The binder covers a surface made of several loops, the end of a helix and the C-terminal tail of its target, a DUF397 domain-containing protein from Nocardia. The binder is a nanobody, numbered sequentially along its chain, with binding loops CDR1, CDR2 and CDR3. All structures and binding effects here are model predictions, and experiments might show otherwise.

Target sequence: MSEAQISGETSWFKSSFSRDAATCVEVRFTRTTVLIRDSKYFHNPANPPAAQPIITIPIESWTRFLDLVLGQDVSAPGLPAVRVHPDGGATLTAENGTALTYTPAEWVAYTSGVRVGEFAAA

Starting nanobody: QVQLQESGGGLVQAGGSLRLSCAASAALTRNVTMGWYRQAPGKERAAAAAADGGGATAAADSVKGRFTISRDNAKNTVYLQMNSLKPEDTAVYYCAAIRVTRGRQRYWGQGTQVTVSS

This is the structural model for those sequences.
């Protein structure tokens, strides 16, 4: 399996703790931003691919976002709000109102990967 | 390139314990996350437990409290202590190293079978 993603840009990837590629937090690095999406969007075949919600975060704010995901108090321009639900799932809401909602299993898998450095920016 | 050599797999009764070891051929720097992954029949390979170079660890919910990962950077070795084993833990277990700062290259061991009989 080719893992030859260059440190500046990647294809979409998920946490190694995710057991199901169709129900996970997916992340992609570009040169200037990090993109976040929800792979379950395609569970409904009526969902148009061009309308998939994607949250973007400036690459320079990504480390601060990861700290926020792990429960640290941070602020930075372009960070989405993170609301952890009572059941352990979470909703991310970007400043422009774009929202992504994850189940407890999806969120725990993502935060486990964050904790062990799988989502670090180069 | 990194070569990974696993040991410690085998057959064990439910409730038993095993300890897996994985020796790496190159130094395990801070930018290398080491982990134990498993693949049960019909499932995708997924992490059971992982440790970064700074001492942070994570484990899959299905094994939390039962599996403990530890990492000895001086010996270039990662361990998985598996306690209270269940038949659903039956899988091929792979050691992996991920260089997160170099295009996320992933290196795999050959795998070792763990079979938990009821």
């Amino acid at each position: 399996m080719s893992e030859a993603q260059i440190s500046g840009e990647t294809s979409w990837f998920k946490s190694s703790f995710s057991r199901d590629a169709a129900t996970c937090v997916e992340v992609r690095f570009t040169r200037t931003t990090v993109l976040i999406r929800d792979s379950k969007y395609f569970h409904n075949p009526a969902n148009p691919p061009a309308a998939q919600p994607i949250i973007t975060i400036p690459i320079e704010s990504w480390t601060r976002f990861l700290d926020l995901v792990l429960g640290q108090d941070v602020s930075a321009p372009g960070l989405p709000a993170v609301r952890v639900h009572p059941d352990g799932g979470a909703t991310l809401t970007a400043e422009n109102g774009t929202a992504l909602t994850y189940t407890p299993a999806e969120w725990v898998a993502y935060t486990s990967g964050v904790r062990v450095g799988e989502f670090a920016a180069a | 390139q990194v070569q990974l050599q696993e040991s410690g797999g085998g057959l064990v009764q439910a409730g038993g314990s095993l300890r897996l070891s994985c020796a790496a051929s190159a130094a395990l720097t801070r930018n290398v996350t080491m982990g134990w992954y498993r693949q049960a029949p019909g499932k995708e390979r997924a992490a059971a437990a992982a440790a970064d170079g700074g001492g942070a660890t994570a484990a899959a919910d299905s094994v939390k409290g039962r599996f403990t990962i530890s990492r000895d950077n001086a010996k270039n070795t990662v361990y998985l202590q598996m306690n209270s084993l269940k038949p659903e833990d039956t899988a091929v277990y792979y050691c992996a190293a991920i260089r997160v700062t170099r295009g996320r290259q992933r290196y795999w061991g050959q795998g070792t079978q763990v079979t938990v009989s009821s």

Initially, the nanobody's framework lies against target Ser16, Phe17 and Arg19. CDR1 and CDR2 meet the helix around target Val116, and CDR3 reaches the tail. Every change below is in the nanobody.

## Variant 1

Problem: What happens on changing threonine 33 to isoleucine in CDR1, alanine 58 to glutamate in CDR2 and threonine 101 to glycine in CDR3?

Solution: The variant is predicted to bind better and becomes the best design so far. Ile33 gives up threonine's hydrogen bond to target Val116 but extends its contact to Gly117 and Glu118. Glu58 stays against target Phe17 and Ser112, reaches Val116 and forms a salt bridge with Arg115. Position 101, previously unengaged, gains a backbone hydrogen bond to target Ala120, perhaps because glycine bends easily. Nanobody Arg104 and Arg106 also pair with target Glu118. No single change can be credited.

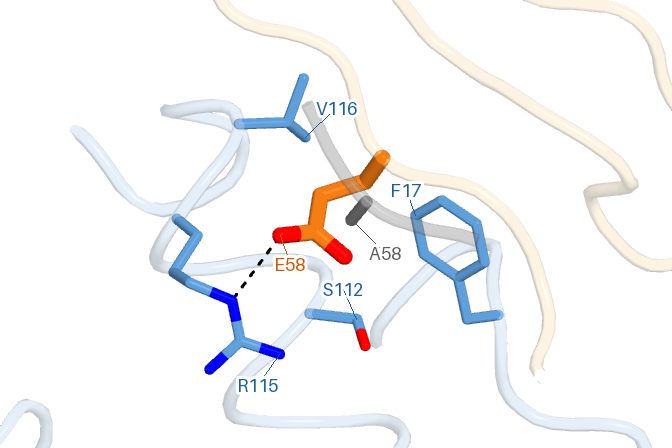
Alanine 58 to glutamate near target Phe17, Ser112, Arg115 and Val116, with the old side chain gray, the new orange and target residues blue. Throughout, dashed lines are the polar contacts of just the one model drawn; the discussion ignores those that don't recur across predictions.

## Variant 2

Problem: What does aspartate 52 to asparagine do in CDR2?

Solution: It is predicted to be beneficial and is carried forward. Aspartate only rests against target Val116, whereas asparagine also hydrogen-bonds to its backbone. The likely reason is that an amide can donate a hydrogen bond to a carbonyl oxygen, which a charged carboxylate cannot.

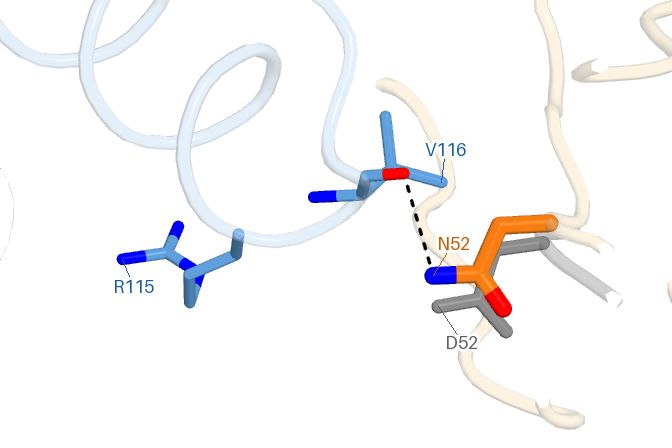
Aspartate 52 to asparagine, with target Arg115 and Val116.

## Variant 3

Problem: How does isoleucine 33 to valine fare together with arginine 102 to glutamate in CDR3?

Solution: The pair underperforms the best design so far in silico and is dropped. The smaller Val33 loses touch with target Gly117. Arg102 lies against target Gly8 and Phe29 and hydrogen-bonds to the backbones of Arg31 and Ala121, while glutamate holds none of these. The salt bridges to target Glu118 also disappear, suggesting a wider disturbance of CDR3.

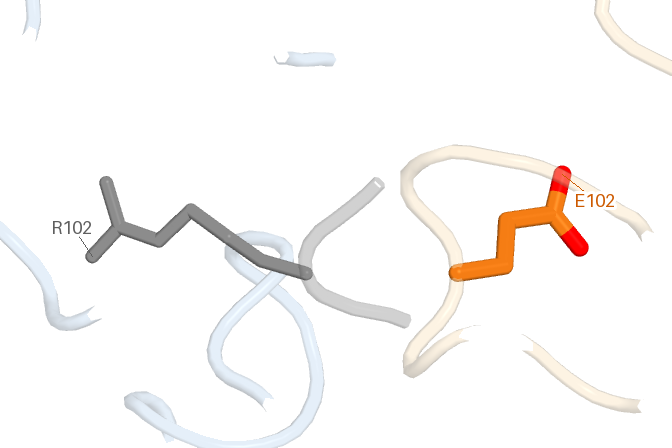
Arginine 102 to glutamate, with the old binder laid onto the new pose.

## Variant 4

Problem: Does alanine 59 to glutamate in CDR2 matter?

Solution: It is predicted to be neutral, so alanine stays. Either residue only grazes target Phe17, and the added charge finds no partner.

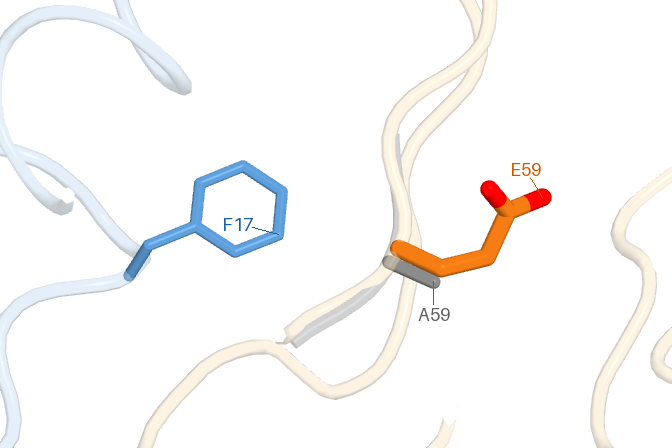
Alanine 59 to glutamate beside target Phe17.

## Variant 5

Problem: What follows from asparagine 52 to aspartate, glutamate 58 to isoleucine and, in CDR3, glutamine 105 to phenylalanine?

Solution: This variant is expected to be a far weaker binder and is discarded. Its position on the target is uncertain, so its contacts cannot be described. Aspartate lacks the donor that Asn52 offers target Val116, and isoleucine cannot pair with target Arg115. Those losses may add up, though Phe105, replacing an unengaged residue, could also contribute.

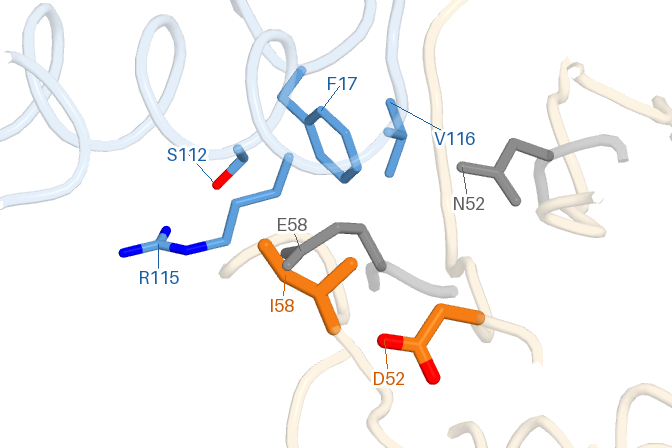
Glutamate 58 to isoleucine and asparagine 52 to aspartate, with target Phe17, Ser112, Arg115 and Val116.

## Variant 6

Problem: What comes of combining alanine 59 to tryptophan, arginine 102 to threonine and arginine 104 to valine?

Solution: The combination is predicted to bind much worse and is not kept. Trp59, like alanine, merely brushes target Phe17. Thr102 loses arginine's backbone bonds and only skims target Gln5 and Thr10. Val104 still meets target Phe13 but cannot pair with Glu118. Short, neutral side chains seem poor substitutes for these arginines.

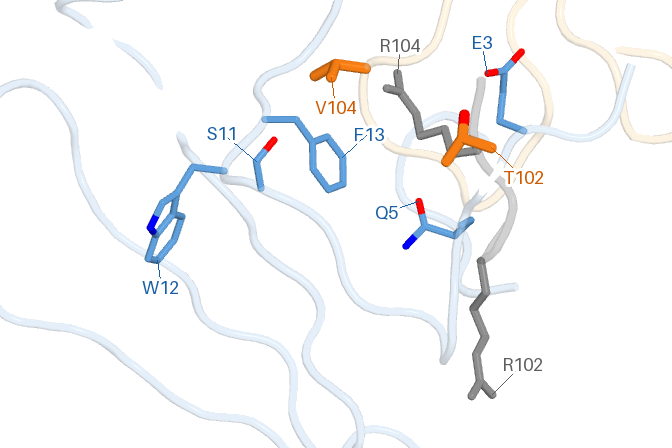
Arginine 102 to threonine and arginine 104 to valine near target Gln5, Trp12 and Phe13, with the old binder laid onto the new pose.

## Variant 7

Problem: What is the effect of alanine 56 to serine in CDR2 with glycine 103 to aspartate in CDR3?

Solution: The variant outperforms in silico and becomes the best design so far. Ser56, like alanine, sits at the fringe of target Arg115 and Val116. Asp103 hydrogen-bonds to the backbone of target Gly8, where glycine has no lasting contact, although nanobody Arg102 leaves target Phe29. The new bond plausibly explains the gain, but neither change is tested alone.

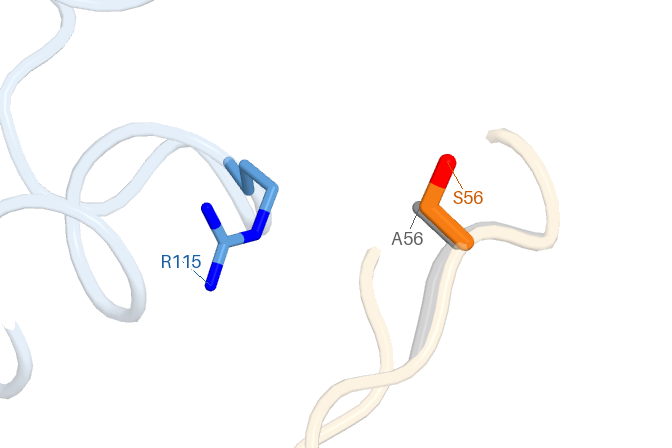
Alanine 56 to serine beside target Arg115.

## Variant 8

Problem: How does the design respond to glycine 54 to arginine in CDR2?

Solution: Predicted binding is about the same, and glycine stays. Neither residue engages the target. Nanobody Lys64 comes near the like-charged target Arg115, with no evident net cost.

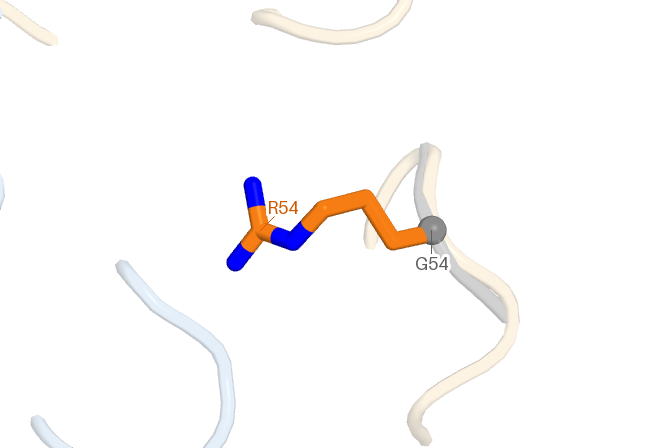
Glycine 54 to arginine, with no target residue close enough to draw.

## Variant 9

Problem: What about isoleucine 33 to tyrosine, asparagine 52 to methionine and arginine 104 to threonine?

Solution: Together they are predicted to be strongly deleterious and are dropped. No reliable binding arrangement emerges. Tyrosine may crowd the spot Ile33 fills by target Val116, methionine lacks Asn52's amide, and threonine cannot form Arg104's salt bridge with target Glu118. Their separate effects are unknown.

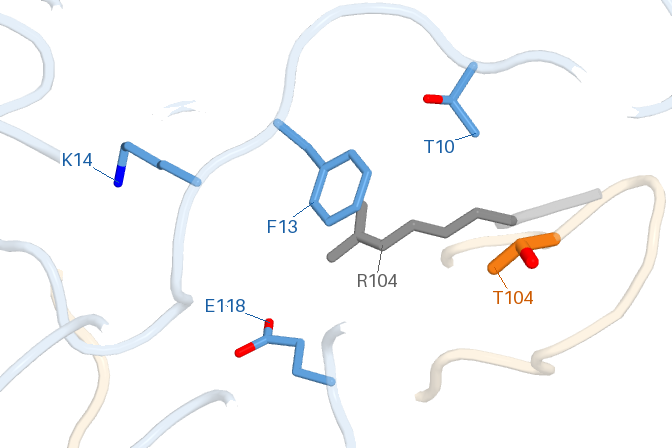
Arginine 104 to threonine near target Phe13 and Glu118, with the variant laid onto the earlier design's pose.

## Variant 10

Problem: Where do alanine 59 to lysine and, in CDR3, valine 100 to threonine and glycine 101 to glutamine lead?

Solution: A far weaker binder is expected, so none is kept. Lys59 remains peripheral. The more polar Thr100 loses valine's contact with target Glu118, and Gln101 loses glycine's backbone bond to target Ala120. Nanobody Arg102 also releases target Gly8 and Arg31, suggesting that the loop no longer sits snugly.

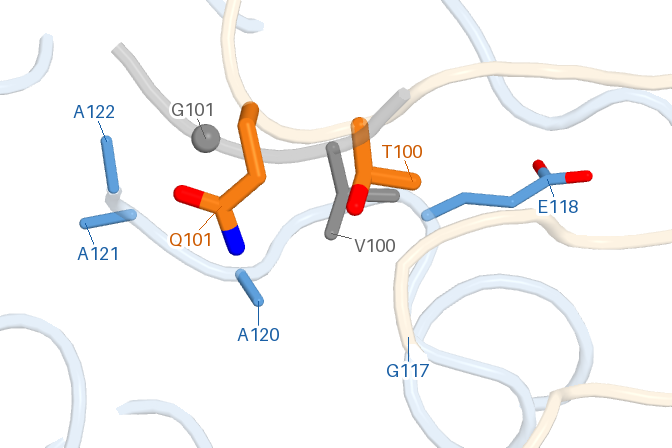
Glycine 101 to glutamine and valine 100 to threonine beside target Gly117, Glu118 and Ala120 to Ala122.

## Variant 11

Problem: What results from valine 32 to threonine in CDR1, with glutamine 105 to threonine and arginine 106 to serine in CDR3?

Solution: The set is predicted to be neutral and is not adopted. Positions 32 and 105 have no stable target contact before or after. Ser106 loses the salt bridge to target Glu118, and nanobody Arg104 swaps its own for a bond to that residue's backbone. Nanobody Tyr37 loses its hydrogen bond to target Ser16. The contacts do not explain why these losses are tolerated.

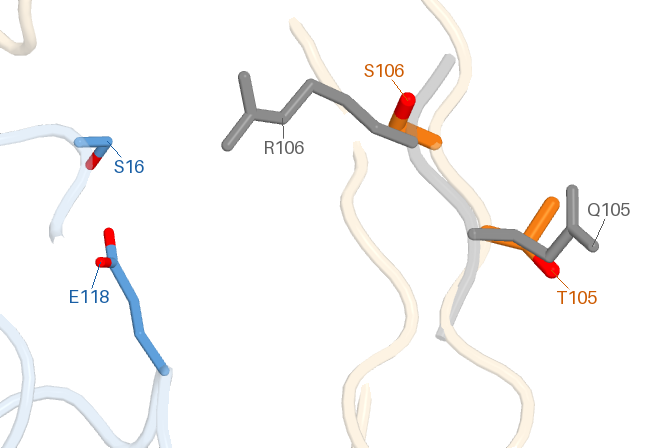
Arginine 106 to serine and glutamine 105 to threonine, with target Ser16 and Glu118.

## Variant 12

Problem: How does arginine 106 to serine behave alongside threonine 29 to serine in CDR1?

Solution: In silico it matches the best design so far, which stays. Position 29 is unengaged either way, and the same bonds to target Glu118 and Ser16 are lost. Arg106's salt bridge therefore appears dispensable.

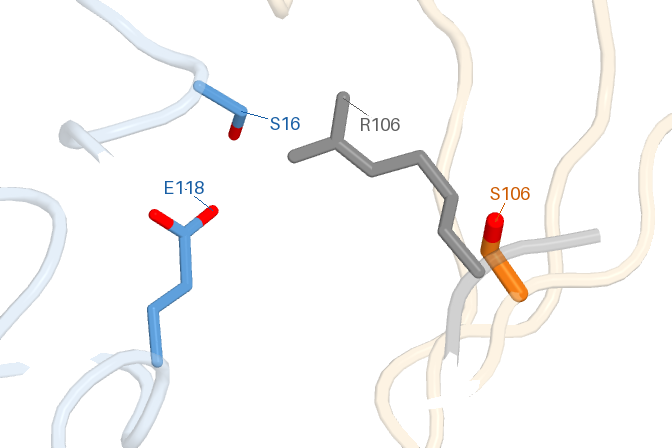
Arginine 106 to serine, with target Ser16 and Glu118.

## Variant 13

Problem: What do threonine 29 to serine and arginine 30 to serine do in CDR1?

Solution: They leave predicted binding essentially unchanged and are not retained. Neither position holds the target before or after, and nanobody Ile98 leaves target Glu118 without apparent cost.

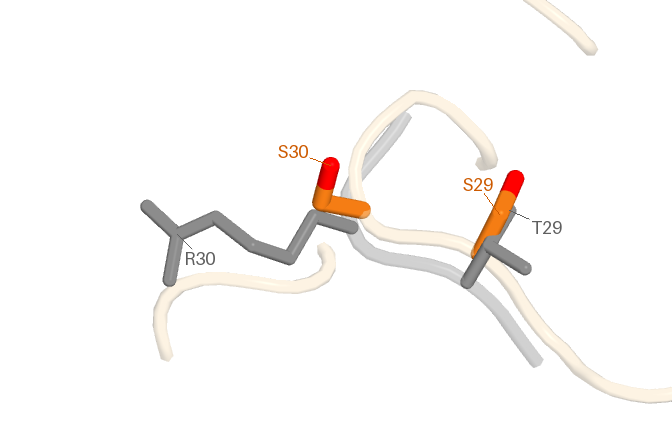
Threonine 29 to serine and arginine 30 to serine, with no target residue in range.

## Variant 14

Problem: What happens when valine 32 to threonine joins glycine 54 to arginine?

Solution: The variant is expected to bind about as well, and the best design so far stands. Old and new residues alike lack a lasting target contact, which probably explains the indifference.

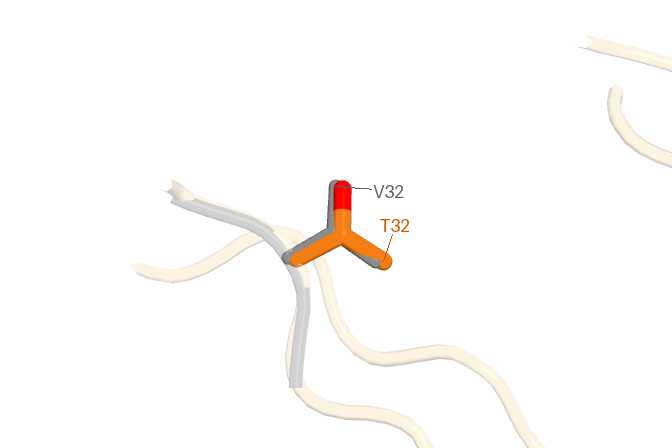
Valine 32 to threonine, with no target residue near enough to show.

## Variant 15

Problem: How do glycine 101 to threonine and aspartate 103 to glycine fare?

Solution: The pair is predicted to bind worse and is set aside. Restoring these starting residues removes the hydrogen bonds to the backbones of target Ala120 and Gly8, and nanobody Arg102 loses its bond to target Arg31. This supports a role for the Gly101 and Asp103 combination without separating the two.

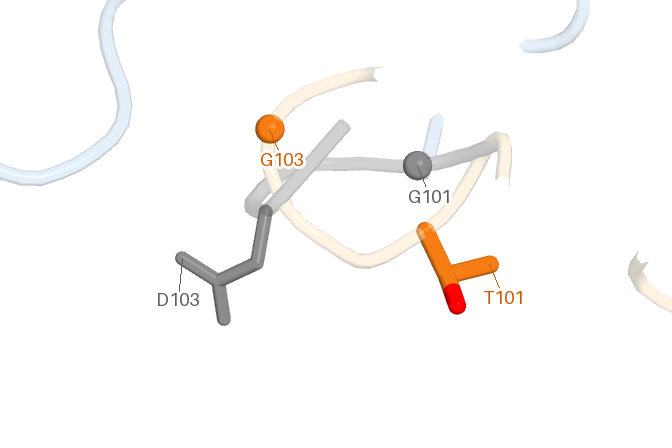
Glycine 101 to threonine and aspartate 103 to glycine, with the old binder laid onto the new pose.

## Variant 16

Problem: What is the result of alanine 59 to arginine, arginine 102 to leucine and arginine 104 to methionine?

Solution: The variant underperforms in silico and is not kept. Arg59 only grazes target Phe17. Leu102 touches target Phe29 but loses arginine's bonds to Gly8, Arg31 and Ala121. Met104 keeps target Phe13 without the Glu118 salt bridge. Hydrophobic contact alone apparently cannot replace these polar interactions.

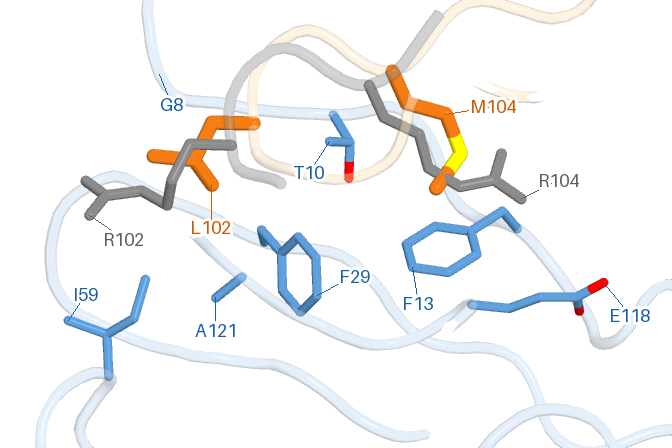
Arginine 102 to leucine and arginine 104 to methionine amid target Gly8, Phe13, Phe29, Glu118 and Ala121.

## What the predictions favor

Variant 7 is the best design overall and is predicted to bind far better than the start, with a confidently modelled interface. It carries Ile33, Asn52, Ser56, Glu58, Gly101 and Asp103.

Final nanobody: QVQLQESGGGLVQAGGSLRLSCAASAALTRNVIMGWYRQAPGKERAAAAAANGGGSTEAADSVKGRFTISRDNAKNTVYLQMNSLKPEDTAVYYCAAIRVGRDRQRYWGQGTQVTVSS

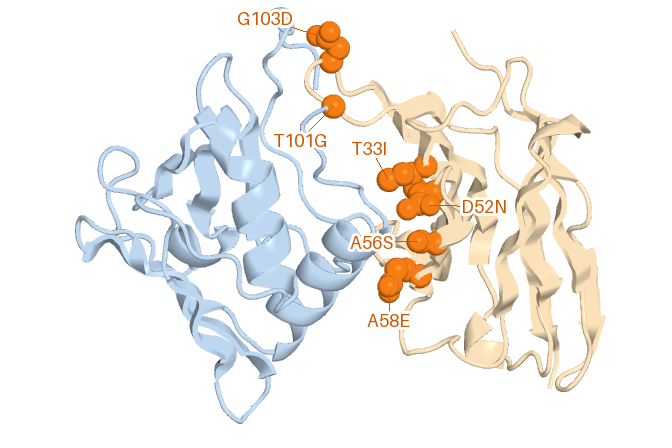
The whole final complex, with the target pale blue, the binder pale orange and side chains that differ from the start as orange spheres.

At the target's helix end, the predictions favor an amide at nanobody position 52 to bond with the Val116 backbone, the only gain traced to a single change. They also favor isoleucine at 33 against target Val116 to Glu118, and glutamate at 58 opposite target Arg115. Nanobody Tyr37 and Ala47 lie against target Ser16 but are never varied.

In CDR3, the favored pattern is Val100 against target Glu118, a flexible Gly101 bonding to target Ala120, a long Arg102 linking target Gly8, Arg31 and Ala121, Asp103 bonding to target Gly8, and Arg104 spanning target Phe13 and Glu118. Much of this recognition involves the target's backbone.

The predictions argue against replacing Arg102 or Arg104, adding a side chain at 101, or stripping the polar groups from 52 and 58, though this evidence comes from combined changes. The substitutions tried at nanobody positions 29, 30, 32, 54, 59, 105 and 106 show no predicted gain.